The starting design is an antibody Fv that sits against loops and neighboring strand and helix residues of a glutaredoxin family protein from Bacillales, meeting it mainly through the heavy chain.

Target: MENKKITVYFSDYCGHCANLKAWLTKKGVPFKAINTENPEVTKELKKRGVTAVPFTIIEDELTGEKDEIIGFNQKKFENICF

Starting design: VH: QVQLQESGPGLVKPSETLSLTCTVSGFSIMFSHLHWVRQAPGKGLEWLGVIANLGETDYNTPFTSRLTISVDTSKNQFSLKLSSVTAADTAVYYCARGFAHYFAHWGQGTLVTVSS VL: EIVLTQSPDFQSVTPKEKVTITCRASQSVDSDLHWYQQKPDQSPKLLIKHASTLLSGIPSRFSGSGSGTDFTLTINSLEAEDAATYYCQQGEKKPLTFGQGTKLEIK

Co-folded model of the target and the binder:
């Protein structure tokens, strides 16, 4: 788990996004945050079939394997991050 | 392979600034929280502070006025400066990579002695 | 600040015996409790994360349990190489803190 790169796509007006970012920060989990209010970011996510935020990509630094999570489910993040 | 290596002077005079560098490899500093931990001779481990991947710092309470942690992403380095040192700051200093507030990767440690 | 108190401070142990080390937190740390082994002149080595998750490459004779305030590290059949100082560490609340350590020796 300690070899994970975490990217969170978020919107400023998304309550679940704020909760996820606060939870990751409290838990000391590093992440990169990308604001979806940039139209090019939203366009990219639509091409991937992603229509909701928060959207999280978790990449294993060693293998390159990626997991994707739509929404904030704390138990699911605990299983992946802990 | 993930590696961290501390470097810096092993002897520092009282009242001066202790300055150490940690050089890292095998992981992205841009996706890591980077910590300093120290251990006085014969004593336990003491957390000093952290710099988050975007530059936000948090320091243990006794050190808030004396400690600076900084990062140079272009050199894959982060550093410690501890000002106004005394004999009580004599310790082995470790840099460590944090994830979820635990430390799976540590440097080898470097002894810094504060003495006249 | 969350204080972690380990027990015992020191234990002399015969090889192949079971060893139990406890860590008590001054307030709940949920499962954010981690165990390290440190041999003389070496860096700490993470053994167990989140109370009970064994790190890759750590022998299966090591195990951890507990949640909240009471935690245990167990070495099921002690080997000579296990002579070291063991530390618990909580990650629930800054400042991050360590227990005072438990030194194990071989009889």
């Amino acid at each position: 788990m300690e070899n994970k790169k975490i990217t969170v796509y978020f919107s400023d007006y998304c309550g679940h996004c704020a909760n996820l970012k606060a939870w990751l920060t409290k838990k000391g989990v590093p992440f990169k945050a990308i604001n979806t209010e940039n139209p090019e970011v939203t366009k990219e996510l639509k091409k991937r079939g992603v229509t909701a935020v928060p959207f999280t990509i978790i990449e294993d630094e060693l293998t390159g394997e990626k997991d994707e999570i739509i929404g904030f489910n704390q138990k699911k993040f605990e299983n992946i991050c802990f | 392979q993930v590696q961290l290596q501390e470097s810096g002077p092993g002897l520092v005079k009282p009242s001066e600034t202790l300055s150490l560098t940690c050089t890292v490899s095998g992981f992205s500093i841009m996706f890591s929280h980077l910590h300093w931990v120290r251990q006085a001779p014969g004593k336990g481990l003491e957390w000093l502070g952290v710099i988050a991947n975007l530059g936000e710092t948090d320091y243990n309470t006794p050190f808030t006025s004396r400690l600076t942690i900084s990062v140079d992403t272009s050199k894959n380095q982060f550093s410690l400066k501890l000002s106004s040192v005394t004999a009580a700051d004599t310790a082995v200093y470790y840099c460590a990579r944090g994830f979820a507030h635990y430390f799976a990767h540590w440097g080898q440690g470097t002894l810094v002695t504060v003495s006249s | 600040e969350i204080v972690l108190t380990q027990s015992p401070d020191f234990q002399s142990v015969t090889p192949k015996e079971k060893v139990t080390i406890t860590c008590r937190a001054s307030q709940s740390v949920d499962s954010d409790l981690h165990w390290y082994q440190q041999k003389p002149d070496q860096s700490p080595k993470l053994l167990i994360k989140h109370a009970s998750t064994l790190l890759s490459g750590i022998p299966s004779r090591f195990s951890g349990s507990g949640s909240g305030t009471d935690f245990t590290l167990t070495i099921n059949s002690l080997e000579a190489e296990d002579a070291a100082t063991y530390y618990c560490q909580q990650g629930e609340k800054k400042p991050l803190t360590f227990g005072q350590g438990t030194k194990l020796e071989i009889k």

Residues are numbered sequentially along each chain, without an antibody numbering scheme. Heavy CDR-H3 lies across the target's N-terminus, its Lys27 to Pro30 segment and its C-terminal Phe82, while CDR-H1 and CDR-H2 together follow the stretch from Gly28 to Lys32. Light Asp32 and Lys49 form salt bridges with target Lys27 and Glu2, respectively, and light His50 rests against target Phe82. All structures and binding outcomes here are computational predictions, not measured by experiment. Each trial makes one substitution in the parent sequence, meaning the best design so far, and is compared with it.

Heavy Ser32Asn, in CDR-H1, is expected to reduce affinity sharply. The serine only grazes target Pro30, yet with asparagine the antibody cannot be placed reliably on the target. So slight a contact does not explain the size of the loss.

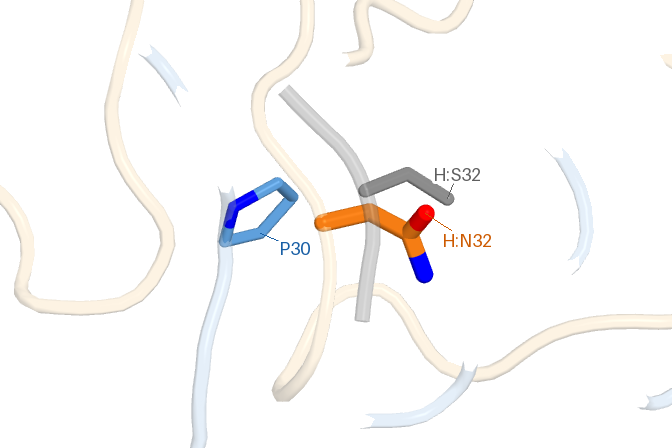
Heavy Ser32Asn beside target Pro30, with the old side chain in gray, the new one in orange and target residues in blue. These views use one predicted model apiece and draw its polar contacts as dashes; only those that persist from model to model count as bonds in the text.

With heavy His33Pro, computed binding goes down steeply. The histidine lies against target Gly28 and Pro30, whereas the variant has no dependable binding geometry. Proline removes the imidazole ring and constrains the backbone, and either change could disturb this part of CDR-H1.

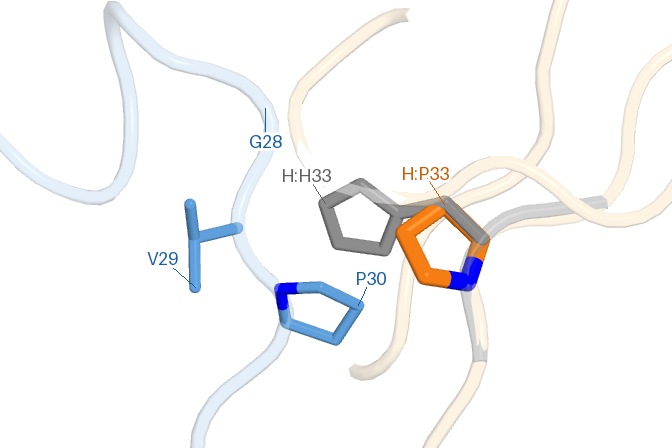
Heavy His33Pro, superimposed on the earlier design's pose, with target Gly28, Val29 and Pro30.

Heavy His33Phe underperforms badly in silico. Although phenylalanine offers another flat ring for target Gly28 and Pro30, no convincing complex emerges. Together, the two substitutions suggest that the site depends on the particular size or polarity of histidine.

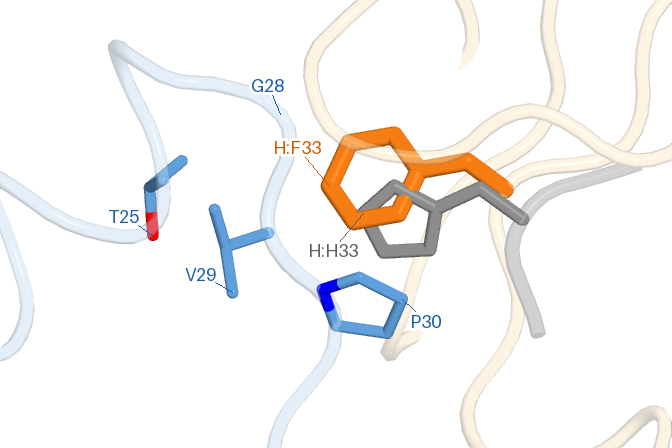
Heavy His33Phe near target Thr25, Gly28, Val29 and Pro30.

Heavy Ser32Thr leaves predicted affinity about the same, and serine stays. Threonine brushes target Pro30 just as serine does. Given the result with asparagine, a short hydroxyl-bearing side chain may suit the local structure of CDR-H1, even though it offers the target little.

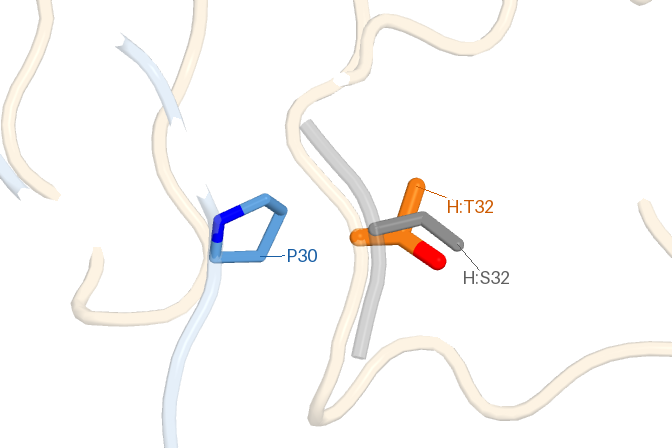
Heavy Ser32Thr beside target Pro30.

Heavy Phe31Ile is expected to reduce affinity. The CDR-H1 phenylalanine rests on target Lys5 and Lys32, and with isoleucine the antibody's placement becomes uncertain. Lysine has a long hydrocarbon stem beneath its charge, and a broad aromatic face probably covers those stems better than a branched aliphatic group can.

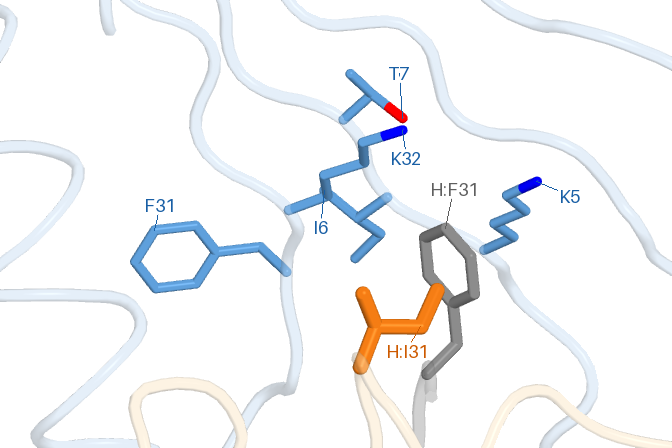
Heavy Phe31Ile with target Lys5, Ile6, Thr7, Phe31 and Lys32.

In CDR-H2, heavy Asn53Leu sends computed binding far down. The asparagine forms a hydrogen bond to the backbone of target Phe31. Leucine is similar in size but cannot make that bond, a likely reason why the variant finds no well-defined position on the target.

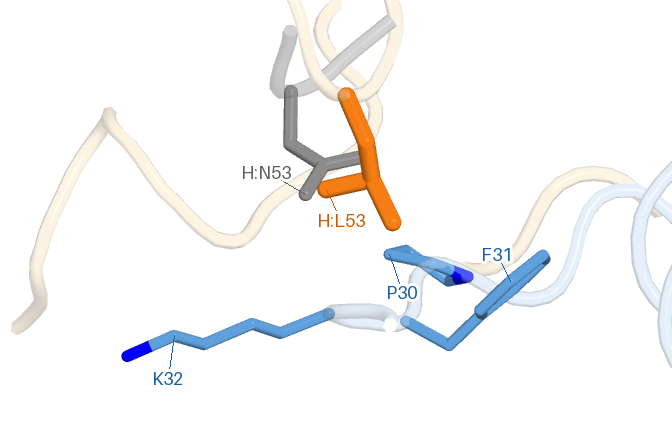
Heavy Asn53Leu, overlaid on the earlier design's pose, with target Pro30, Phe31 and Lys32.

Heavy Met30Ser, in CDR-H1, is expected to enhance affinity and enters the parent sequence. Methionine has no persistent contact with the target, whereas serine forms a hydrogen bond with target Lys32. The small polar group appears to complement heavy Phe31, so that the same lysine is recognized through both packing and hydrogen bonding.

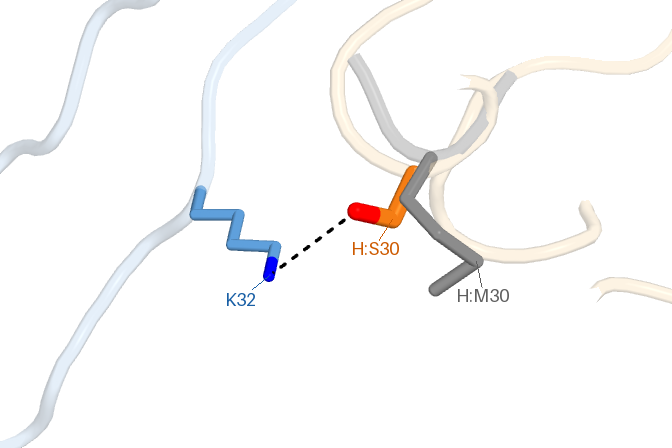
Heavy Met30Ser beside target Lys32.

At the base of CDR-H3, heavy Arg97Lys performs about as well as the parent sequence in silico and is not adopted. Arginine forms a salt bridge with target Glu61 and hydrogen bonds to target Asn3 and the Glu2 backbone. Lysine keeps only the backbone bond. Meanwhile, heavy Ser28 gains a hydrogen bond to target Glu61, and heavy Phe99 gains contact with target Ile6 and Cys81, which may offset the losses.

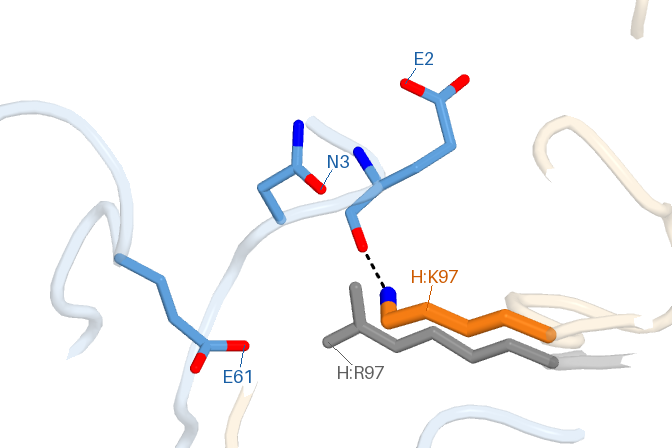
Heavy Arg97Lys with target Glu2, Asn3 and Glu61.

With heavy Ser28Asp, computed binding goes up, and the substitution is carried forward. The backbone of this CDR-H1 residue keeps its hydrogen bond to target Glu61, while the new carboxylate forms a salt bridge with target Lys5. The gain plausibly comes from adding a charge pair while preserving the existing contact.

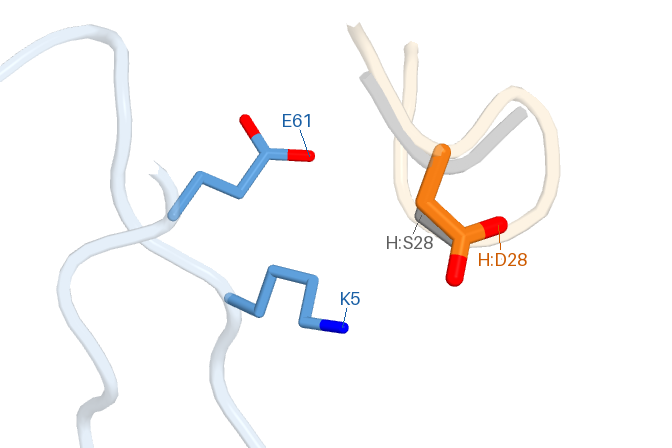
Heavy Ser28Asp with target Lys5 and Glu61.

Heavy His101Gly, in CDR-H3, underperforms the parent sequence in silico. Histidine lies against target Gly28, but glycine makes only glancing contact with that residue and with Lys27. Removing the side chain probably costs useful packing, and it may also make the loop more flexible.

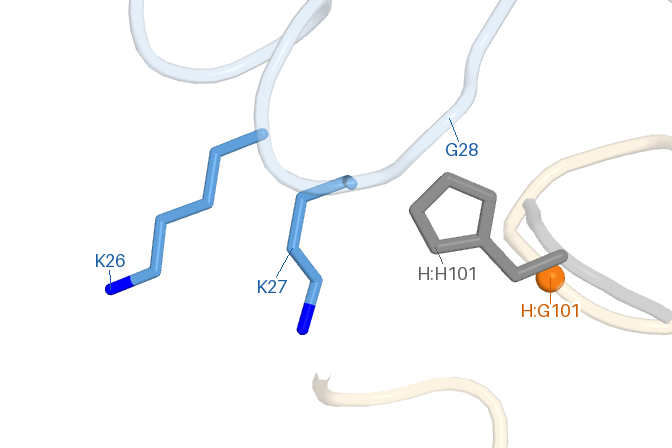
Heavy His101Gly near target Lys26, Lys27 and Gly28.

Heavy Arg97Thr is expected to reduce affinity greatly. Arginine pairs with target Glu61 in the parent sequence, while the threonine variant yields no trustworthy arrangement of the complex. Because lysine is tolerated without that salt bridge, the requirement seems to be length, positive charge or both, more than one particular ion pair.

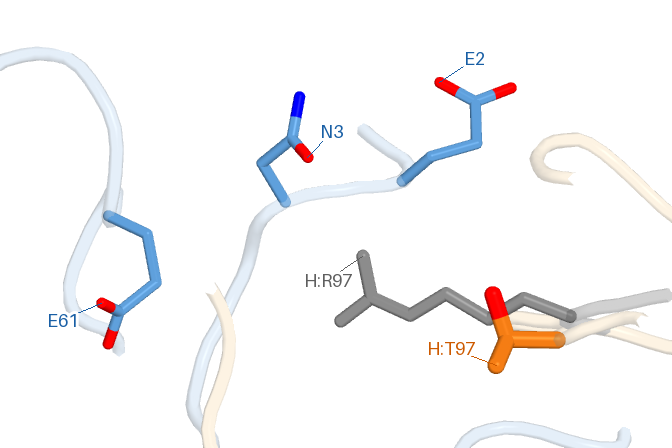
Heavy Arg97Thr with target Glu2, Asn3 and Glu61.

Heavy Tyr102Arg, in CDR-H3, outperforms the parent sequence by a wide margin in silico and is retained. Tyrosine lies against target Glu2 and forms a hydrogen bond with it. Arginine preserves the packing, makes a salt bridge with Glu2 and adds a hydrogen bond to the backbone of target Cys81. Its long side chain and charged guanidinium group thus link the two ends of the target chain, which likely accounts for the gain.

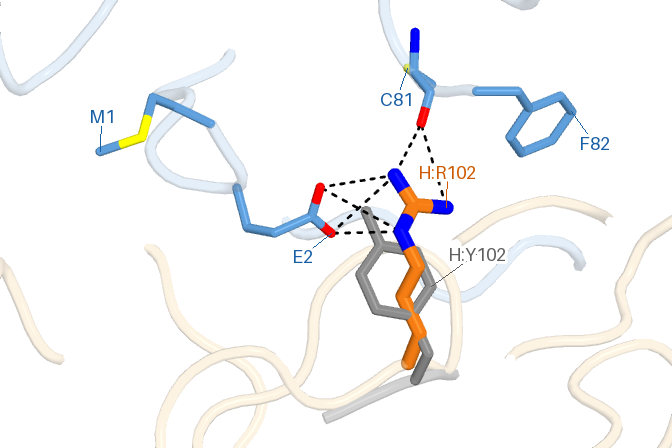
Heavy Tyr102Arg with target Met1, Glu2, Cys81 and Phe82.

For heavy Phe27Arg, in CDR-H1, computed binding goes down severely. Phenylalanine scarcely reaches target Glu61, whereas arginine lies against it and forms a salt bridge. Heavy Asn53 also gains contact with target Pro30, and heavy Arg97 bonds to the target Glu2 backbone. However, heavy Asp28, Ser30 and Arg97 lose their polar contacts with target Lys5, Lys32 and Asn3, respectively. The phenylalanine may support the shape of the loop, so that the new charge pair comes at the expense of several established interactions.

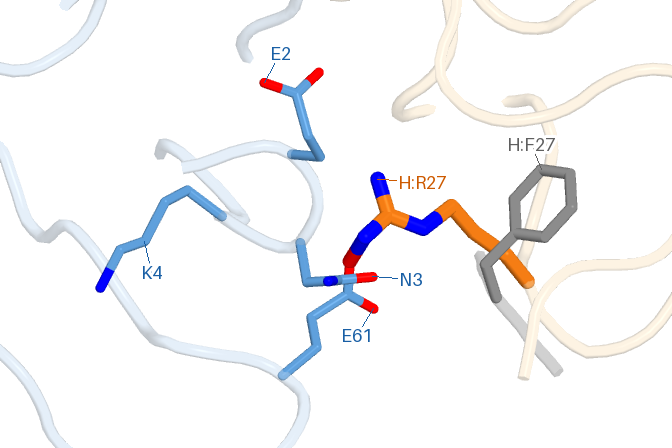
Heavy Phe27Arg with target Glu2, Asn3, Lys4 and Glu61.

Heavy Ala100Tyr, in CDR-H3, is expected to reduce affinity. The main-chain hydrogen bond with target Gly28 survives, and the ring adds packing against target Lys27, Val29 and Phe82. Elsewhere, the salt bridge between heavy Asp28 and target Lys5 disappears. Accommodating the larger side chain may shift the antibody enough to outweigh the added contact.

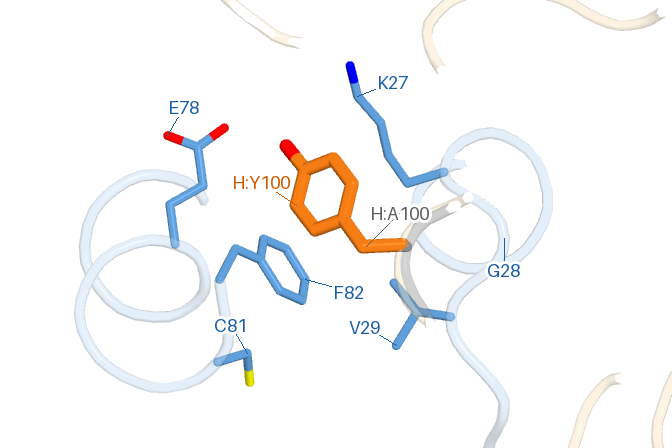
Heavy Ala100Tyr among target Lys27, Gly28, Val29, Glu78, Cys81 and Phe82.

Heavy Arg97Lys, now tried alongside heavy Asp28 and Arg102, leaves computed binding essentially unchanged, and arginine remains. Lysine gives up the salt bridge with target Glu61, keeps the hydrogen bond to Asn3 and adds one to the Glu2 backbone. Heavy His105 also bonds to target Asn3. As before, alternative contacts appear to compensate for the missing ion pair.

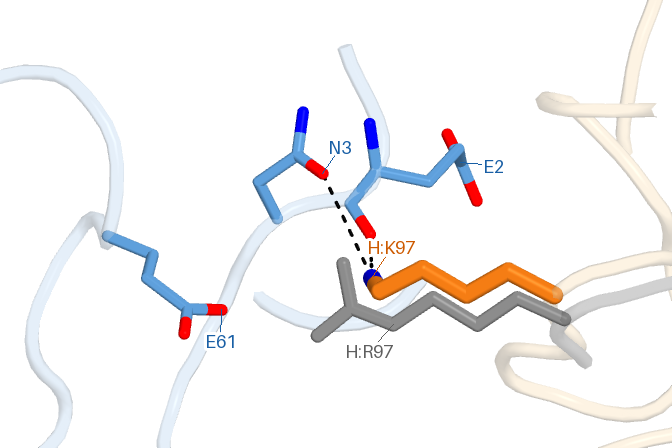
Heavy Arg97Lys beside target Glu2, Asn3 and Glu61.

Heavy His101Tyr is roughly neutral in silico and is not carried forward. Either ring rests against target Lys27 and Gly28. Set beside the glycine result, this suggests that the position needs a packing surface but has no special need for imidazole, unlike heavy position 33.

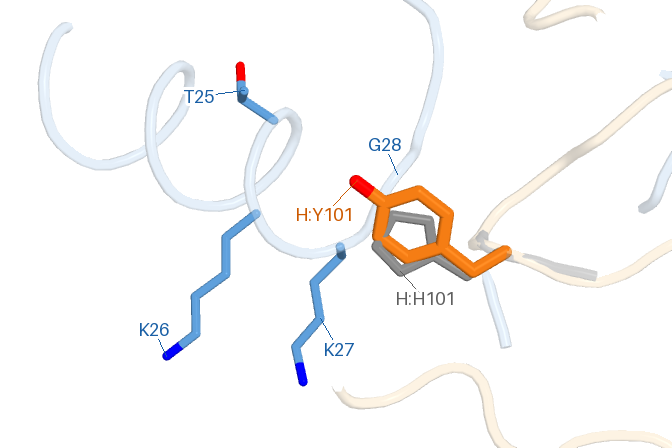
Heavy His101Tyr near target Thr25, Lys26, Lys27 and Gly28.

With heavy Phe99Arg, in CDR-H3, computed binding goes down. Phenylalanine nestles among target Lys4, Val29, Pro30 and Cys81. Arginine instead lies along target Glu2 and Lys4 and forms hydrogen bonds to the backbones of Lys4 and Cys81, while heavy Arg102 loses its own bond to Cys81. The new polar contacts apparently do not repay that loss and the lost nonpolar packing on Val29 and Pro30.

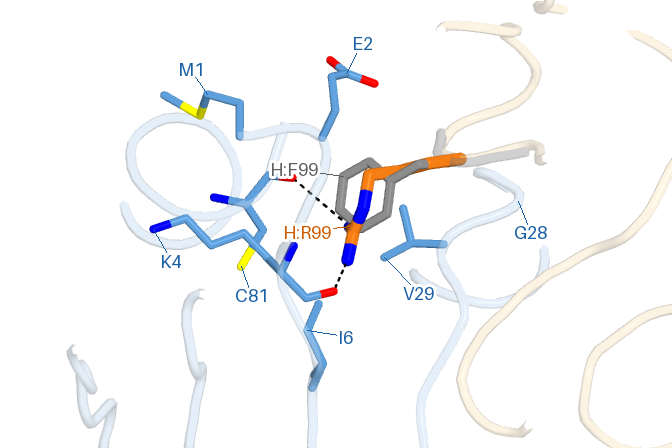
Heavy Phe99Arg among target Met1, Glu2, Lys4, Ile6, Gly28, Val29 and Cys81.

The highest-ranked variant in the series combines heavy Met30Ser, Ser28Asp and Tyr102Arg with an unchanged light chain. It far outperforms the starting design in silico, and its interface is modeled with confidence.

Final design: VH: QVQLQESGPGLVKPSETLSLTCTVSGFDISFSHLHWVRQAPGKGLEWLGVIANLGETDYNTPFTSRLTISVDTSKNQFSLKLSSVTAADTAVYYCARGFAHRFAHWGQGTLVTVSS VL: EIVLTQSPDFQSVTPKEKVTITCRASQSVDSDLHWYQQKPDQSPKLLIKHASTLLSGIPSRFSGSGSGTDFTLTINSLEAEDAATYYCQQGEKKPLTFGQGTKLEIK

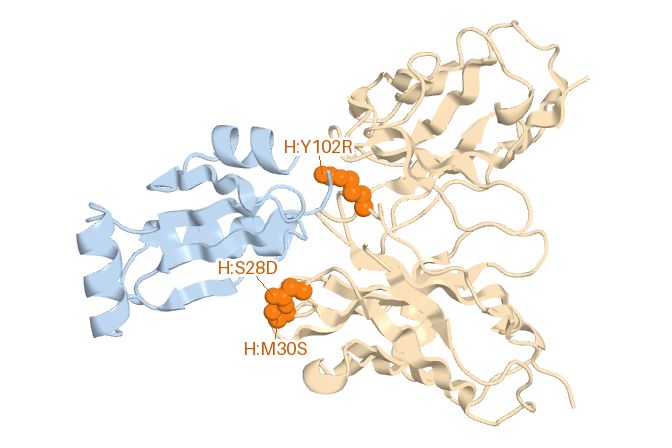
The whole final complex, with the target in pale blue, the antibody in pale orange and the side chains that differ from the start as orange spheres.

The predictions favor a binder that gives this target's charged residues complementary partners while preserving close packing around its Gly28 to Pro30 loop. In CDR-H1, that means an acidic side chain at heavy 28 for target Lys5, a small hydrogen-bonding one at heavy 30 for target Lys32, and an aromatic ring at heavy 31 against both lysines. Histidine is preferred at heavy 33, over target Gly28 and Pro30, as is asparagine at heavy 53, facing the backbone of target Phe31.

In CDR-H3, the models favor a long basic residue at heavy 97, near target Asn3 and Glu61, and phenylalanine at heavy 99, against target Val29 and Pro30. Alanine suits heavy 100, whose backbone bonds to target Gly28, and either histidine or tyrosine serves at heavy 101. Arginine at heavy 102, reaching target Glu2 and the Cys81 backbone, brings the largest predicted gain. Light Asp32, Lys49 and His50 keep their contacts in the final design, although no trial tests their importance.

The changes to avoid, by these predictions, include proline or phenylalanine at heavy 33, leucine at 53, a short neutral side chain at 97, a bulky ring at 100, and loss of the ring at 31, 99 or 101. Residues that hardly meet the target also deserve care: heavy 27 fares better as phenylalanine than as arginine, and heavy 32 better as serine or threonine than as asparagine. Across this series, a new contact tends to improve computed binding when the surrounding interactions stay in place.